# Designing a minibinder for an archaeal DUF424 domain-containing protein

Target sequence: MILVKIHKSQDKEIISLCDKDLIGKTLQDGEIHLEVSESFYKGDEIKDEKELLDLLEKCPNINILGKESVEFAIKNNIIEKSNIIKIKGVPYAIKVAL

Starting binder: RKFDLFRFLVKKLRKELKEFLKENGISIEDLKKFDDEAFSILDAAAYYIAKKNGYNYKSVFYALFYIVQIYLQ

Here is the predicted structure of the unmutated complex.
Amino acid sequence: MILVKIHKSQDKEIISLCDKDLIGKTLQDGEIHLEVSESFYKGDEIKDEKELLDLLEKCPNINILGKESVEFAIKNNIIEKSNIIKIKGVPYAIKVAL
Amino acid sequence: RKFDLFRFLVKKLRKELKEFLKENGISIEDLKKFDDEAFSILDAAAYYIAKKNGYNYKSVFYALFYIVQIYLQ
């Protein structure tokens, strides 16, 4: 199950996609320390996939965590495979527009 | 090559963010809440660091956000 959370502050926008079963975990792998916090990752289940994809396509920054979330993003051409890293075996990807 | 530029910026800015937080007495744990206050702090840090280094403000903001999410502890 994929959770979606939208963070807007003035002209900045970040959307998180996260597998529900990862919420509350801490992923640490070398220098990487990722807390899967509720405040950033615990959003809503997908209601309208088409509306979501329109938002993701326009969003300058998307944080994507977990196997289901990353597979969804690849399937819909939000990210490329080359942008995926593994954090203790968990796939993580980021879309960034500069 | 925009992802490569982003990674370069992330690498370069890790120290500057840590110094900014230390100088302003800002706790890492409070920043990792990613609430409105955390966004406001990162916004201020991005403005200062971008101006100091001649970097694009929004690029710095997103790089700092990534640093907090992935590297800062």

All structures and binding effects here are predicted from modelled interfaces, not measured.

## The binder's fourth helix

Problem: Is the candidate with F3N, Y62L and Y71F a predicted improvement over the starting binder?

Solution: No, it is a large step backward. Originally, binder Phe3 rests on target Ile94, Tyr62 on target Ile14, Pro60 and Asn61, and Tyr71 on target Glu31 and Ile32. The candidate has no reliable pose. Losing aromatic surface may matter, but the replacements cannot be judged separately.

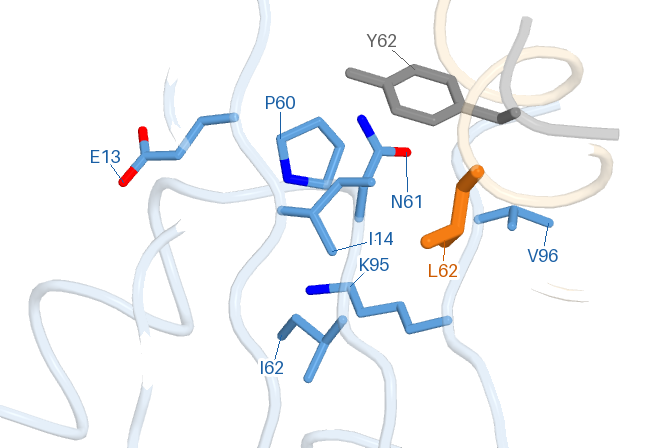
Y62L near target Ile14, Pro60 and Asn61, with the old side chain gray, the new one orange and target residues blue. In every panel, a dashed line is a polar contact in that particular model; the discussion ignores those that don't recur across predictions.

Problem: Is binding predicted to be better with K58V, I70S and Q73N?

Solution: No, worse. Binder Lys58 starts with a salt bridge to target Asp11, Ile70 lies against target Ile32, Leu34 and Tyr92, and Gln73 meets target His33. The new pose is uncertain, but valine cannot form that bridge and serine offers little hydrophobic surface.

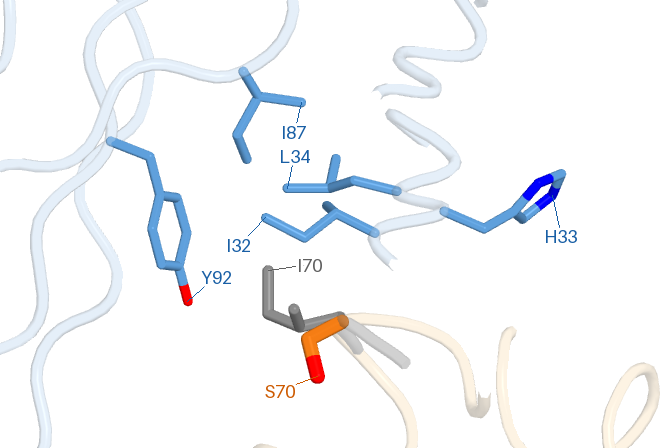
I70S, overlaid on the earlier pose, near target Ile32, Leu34 and Tyr92.

Problem: We need predicted binding at least as good as the starting design's. Does Q69E clear that bar?

Solution: Yes, and surpasses it, becoming the current lead. In helix 4, binder Gln69 leans on target Phe40 and Tyr41, hydrogen-bonding to the latter. Glutamate trades that packing for hydrogen bonds to target Tyr41, Asn63 and Tyr92. A carboxylate probably suits this cluster of donors.

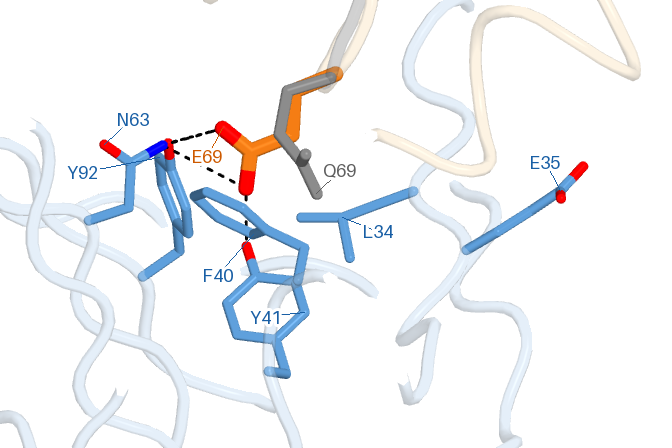
Q69E among target Phe40, Tyr41, Asn63 and Tyr92.

Problem: Do Y57E and F65A together strengthen, weaken or preserve predicted binding?

Solution: They strengthen it, and both carry forward. At binder position 57, a hydrogen bond to target Lys12 becomes a salt bridge. Binder Phe65 covers target Ile14 and Phe40, whereas alanine only grazes Ile14. The charge pairing may outweigh the lost packing, or the smaller residue may relieve crowding.

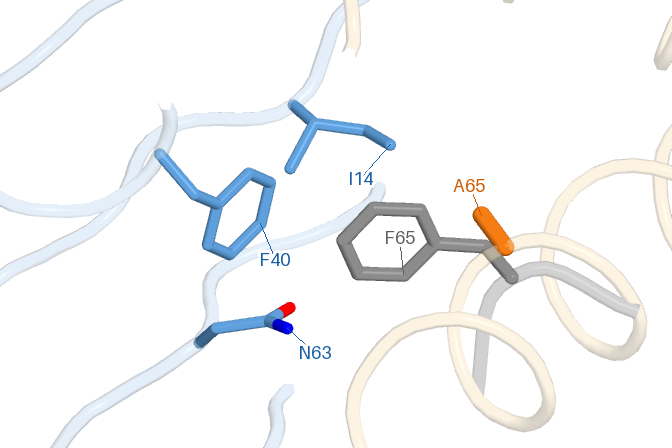
F65A beside target Ile14 and Phe40.

## The N-terminal helix and the wider interface

Problem: What do K2D and L5R do to predicted binding?

Solution: They enhance it, and both join the current lead. Binder Lys2 and Leu5 each touch target Leu98. Asp2 keeps that contact, reaches target Ala97 and hydrogen-bonds to the Leu98 backbone, while Arg5 only brushes Leu98. A firmer hold on the target's tail is a plausible, though not isolated, cause.

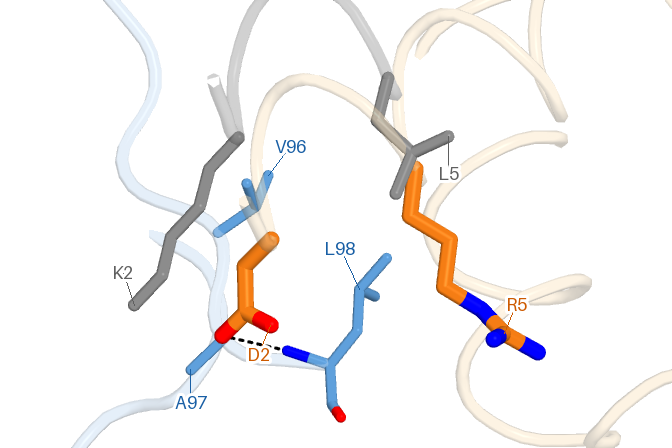
K2D and L5R beside target Val96, Ala97 and Leu98.

Problem: Is the candidate with K32P and E69D a predicted improvement over the current lead?

Solution: No, it is a step backward. Binder Asp69 retains glutamate's hydrogen bonds, but its packing shifts from target Asn63 and Tyr92 to Tyr41. Pro32 scarcely reaches target Glu35, where lysine rested, and binder Phe39 leaves target Phe40. Either the shorter acid or proline's strain on helix 2 could be responsible.

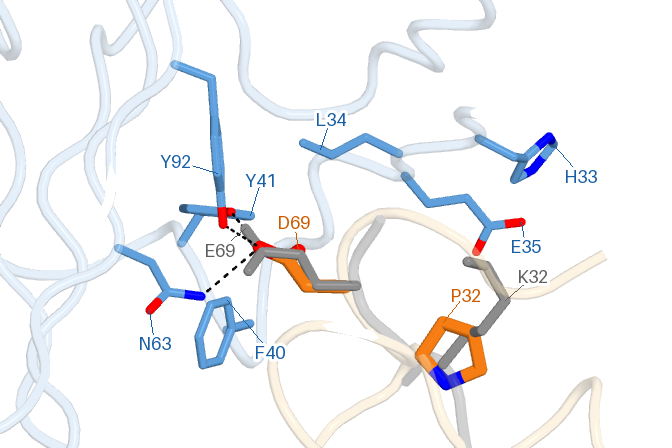
E69D and K32P near target Glu35, Tyr41, Asn63 and Tyr92.

Problem: Does the binder hold the target better in the model with F6L?

Solution: No, worse. Like the phenylalanine, binder Leu6 touches target Ile94, Val96 and Leu98. However, binder Asp2 loses its hold on target Ala97 and Leu98, although binder Tyr62 gains target Val96. The larger ring may help seat helix 1 against the tail.

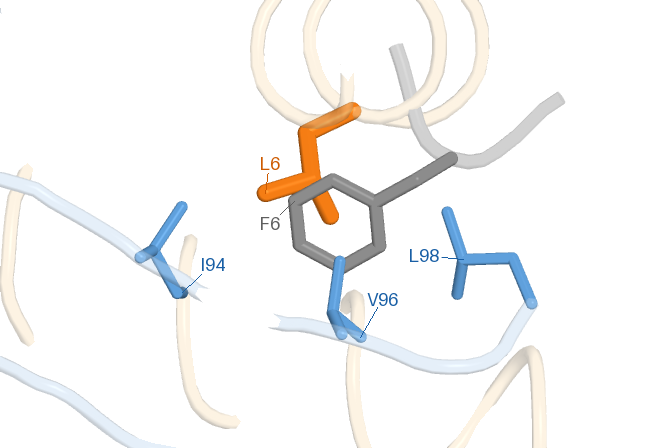
F6L against target Ile94, Val96 and Leu98.

Problem: Does the candidate with D43G, Y62F and I70L at least match the current lead's predicted binding?

Solution: No, it falls far short. Glycine in helix 3 gives up binder Asp43's hydrogen bond to target Ser9 and salt bridge to Lys12. Binder Phe62 lacks the hydroxyl, and loses the hydrogen bond to target Glu13's backbone. Binder Leu70 misses target Leu34. The polar losses are likely contributors, though none is tested alone.

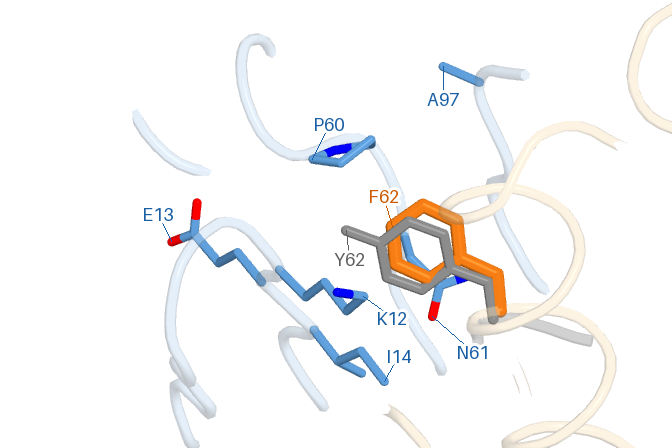
Y62F near target Lys12, Glu13, Ile14, Pro60 and Asn61.

Problem: What is your best estimate for F3Y, E29K and I70L: stronger, weaker or preserved binding?

Solution: Stronger, by this estimate, and all three carry forward. In the current lead, binder Phe3 simply touches target Asn83. Tyrosine hydrogen-bonds to target Asn83 and the Ile94 backbone, and nestles against Ile94 and Val96. Binder position 29 has no lasting contact either way, and Leu70 here retains isoleucine's partners. Tyr3 is therefore the likeliest contributor, and leucine at 70 appears tolerable.

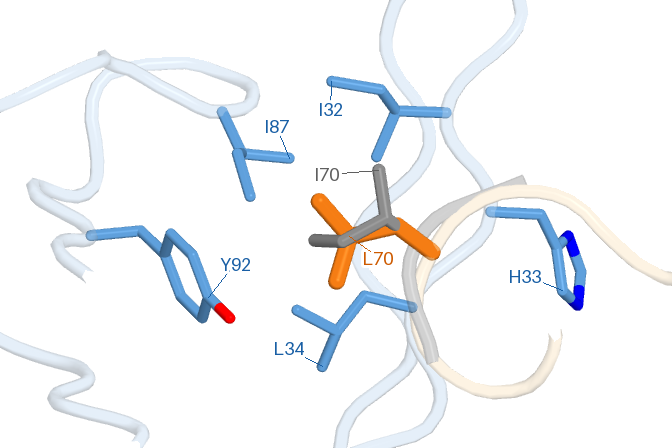
I70L among target Ile32, His33, Leu34 and Tyr92.

## Position 66 and the first two helices

Problem: What does Y66H do to predicted binding?

Solution: It leaves binding essentially unchanged, so the current lead stays. In helix 4, binder His66 sits against target Tyr92 and Ile94 as tyrosine does, and adds a hydrogen bond to Tyr92. That bond may merely compensate for the smaller ring.

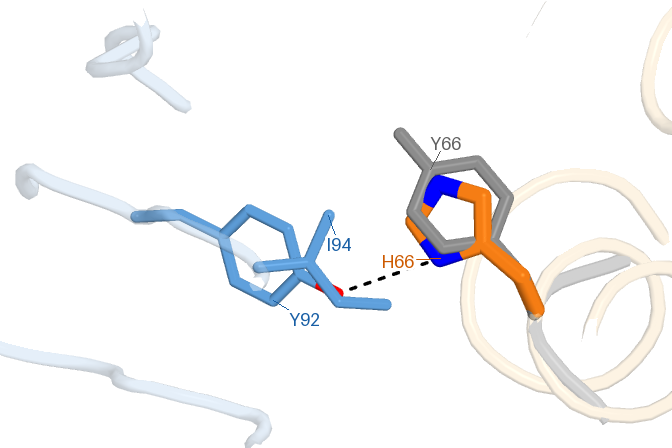
Y66H beside target Tyr92 and Ile94.

Problem: Is N56D combined with Y66H a predicted improvement?

Solution: No, it is on par. Binder loop position 56 has no persistent target contact as either residue, and His66 again bonds to target Tyr92. Some packing elsewhere, including binder Phe6 on target Leu98, disappears without evident cost.

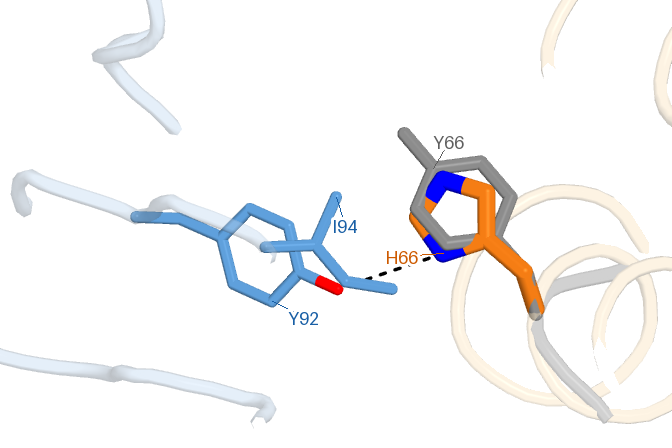
Y66H with target Tyr92 and Ile94.

Problem: Is binding predicted to be better with D30E?

Solution: No, about the same. Neither acid at this position in the binder's helix 2 steadily engages the target, so extra length presumably offers nothing.

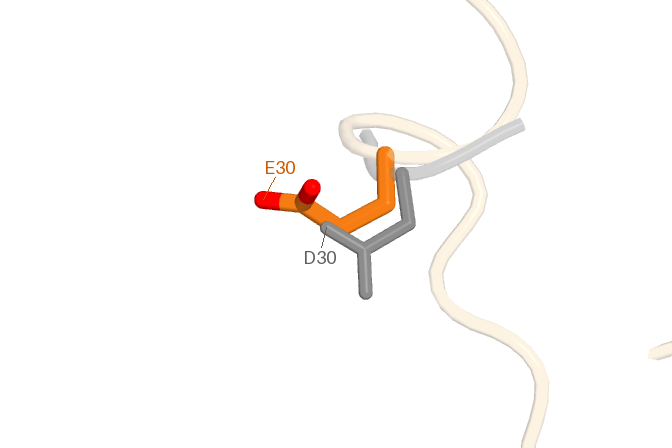
D30E, with no target residue close enough to draw.

Problem: Does L17F meet the bar set by the current lead's predicted binding?

Solution: Yes, it matches it, but is not adopted. Neither side chain at this helix 1 position keeps contact with the target. Binder Tyr3 loses its bond to target Ile94's backbone, while binder Glu69 gains target Leu34, with no clear net effect.

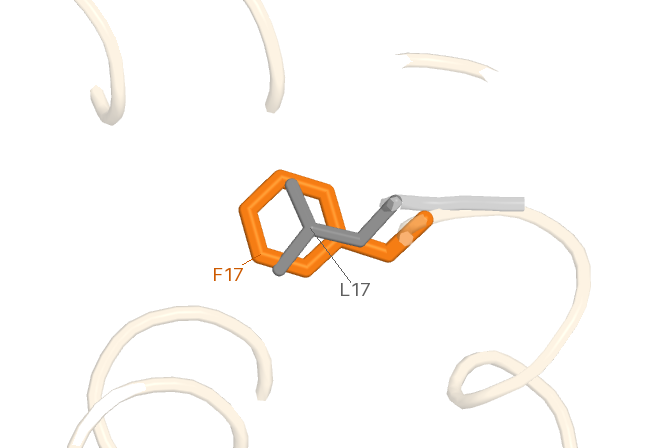
L17F, with no target residue near enough to show.

Problem: Would you estimate that F8K and K33R strengthen, weaken or preserve binding?

Solution: They preserve it, by this estimate, and the current lead stands. Binder position 8 stays clear of the target. Binder position 33 bonds to target Ser39 through its backbone, which probably explains why arginine serves as well as lysine.

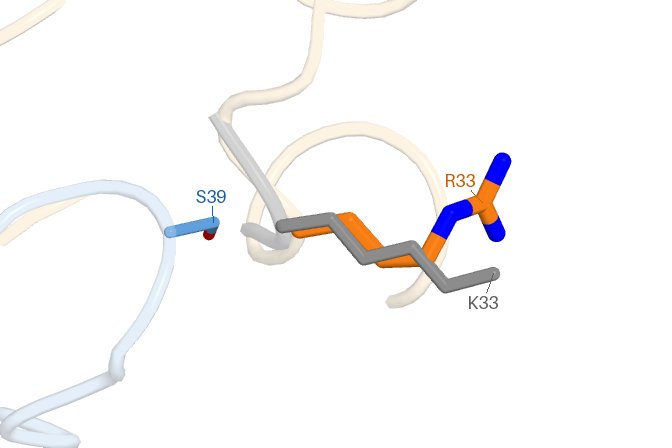
K33R beside target Ser39.

## Around target Glu31, Lys12 and Leu98

Problem: What do R14K and F61R do to predicted binding?

Solution: They impair it severely. In the current lead, binder Arg14 forms a salt bridge with target Glu31, and binder Phe61 lies along target Lys12. The candidate has no dependable pose. Arginine at 61 might repel Lys12, and the shorter lysine at 14 might reach Glu31 poorly.

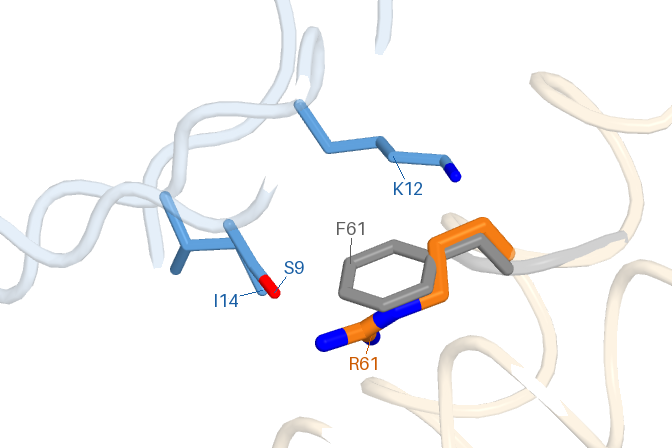
F61R, overlaid on the earlier pose, near target Ser9, Lys12 and Ile14.

Problem: Is D2F a predicted improvement over the current lead?

Solution: No, it is a step backward. Binder Asp2 touches target Val96, Ala97 and Leu98 and bonds to the Leu98 backbone, whereas phenylalanine retains only Val96. Binder Ser59 also loses Leu98. This suggests that a short polar side chain secures the tail better than a bulky ring.

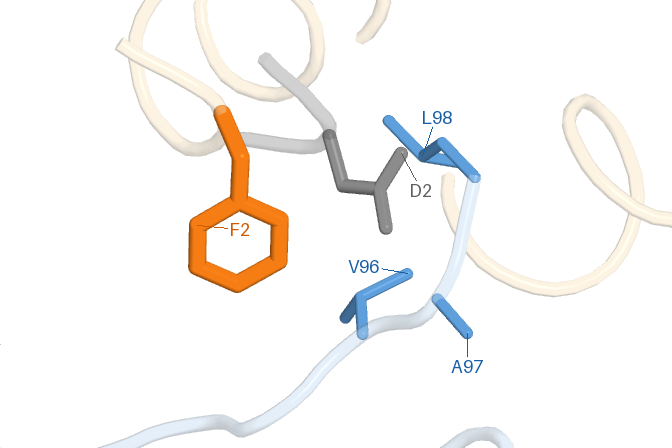
D2F near target Val96, Ala97 and Leu98.

Problem: Does the model show better binding with R7K, K33R and Y66H?

Solution: No, about the same, so none is kept. Binder position 7 has no steady partner, Arg33 preserves the backbone bond to target Ser39, and His66 again bonds to target Tyr92. Binder Tyr3 loses target Ile94, so that contact seems dispensable here.

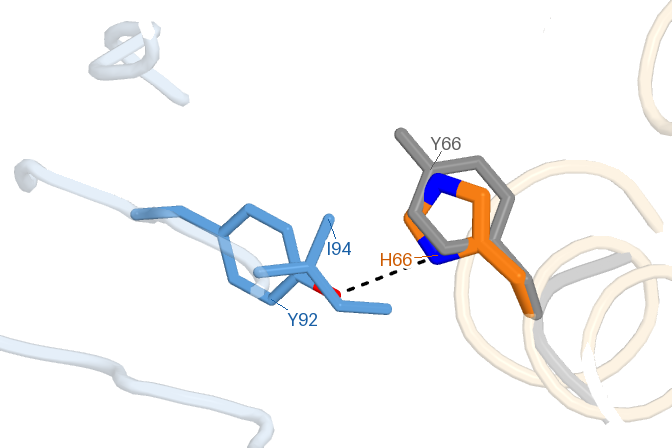
Y66H next to target Tyr92 and Ile94.

Problem: We want predicted binding no weaker than the current lead's. Does the candidate with R14D, A65L and L70K deliver?

Solution: No, it falls far short. Binder Asp14 loses arginine's salt bridge to target Glu31 and carries the same charge as that residue. Binder Lys70 loses target Leu34 and brings charge to a hydrophobic patch. Binder Leu65 restores packing on target Ile14 and Phe40, without rescuing the combination. Either charge change could be costly.

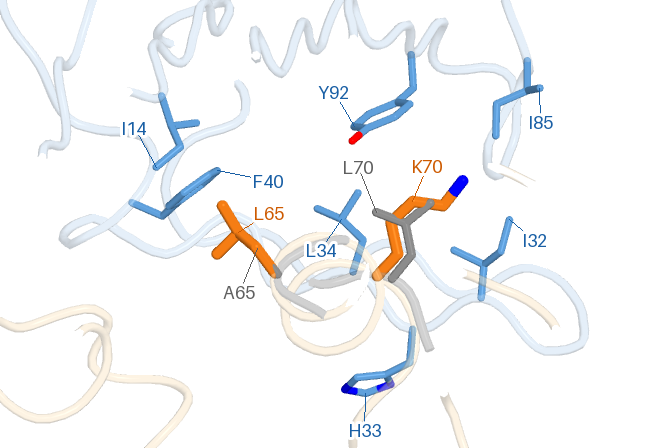
L70K and A65L near target Ile14, Ile32, Leu34, Phe40 and Tyr92.

## The whole interface

The best design carries K2D, F3Y, L5R, E29K, Y57E, F65A, Q69E and I70L. It is predicted to bind far better than the start, with a confidently modelled interface.

Final binder: RDYDRFRFLVKKLRKELKEFLKENGISIKDLKKFDDEAFSILDAAAYYIAKKNGYNEKSVFYALAYIVELYLQ

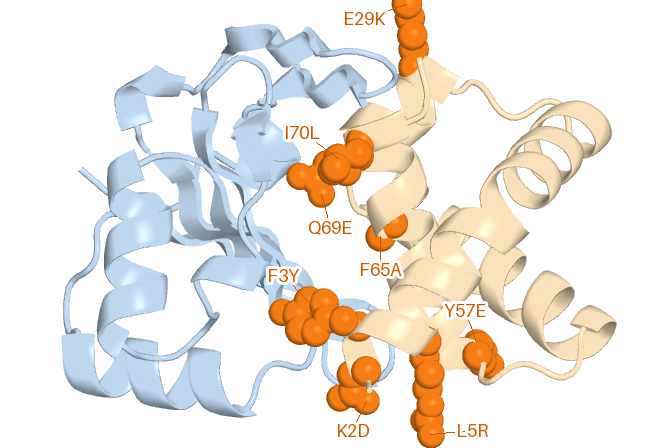
The final complex, with the target pale blue, the binder pale orange and changed side chains as orange spheres.

The predictions favor a helix 4 that combines polar and hydrophobic contacts. Binder Glu69 meets the donors on target Tyr41, Asn63 and Tyr92, while leucine or isoleucine at 70 covers target Ile32 and Leu34. Binder position 66 accepts tyrosine or histidine, and 65 can be small.

In helix 1, they favor Asp2 and Phe6 at the target's tail, each supported by a lone replacement. Grouped replacements give less direct support to binder Tyr3 at target Asn83, Tyr62 at target Glu13 and Ile14, and complementary charges: binder Asp43 and Glu57 for target Lys12, Lys58 for target Asp11, and Arg14 for target Glu31.

The predictions argue against a bulky ring at binder position 2 or a shrunken side chain at 6. More tentatively, they disfavor proline at 32, glycine at 43, positive charge at 61, polar residues at 70 and an acid at 14.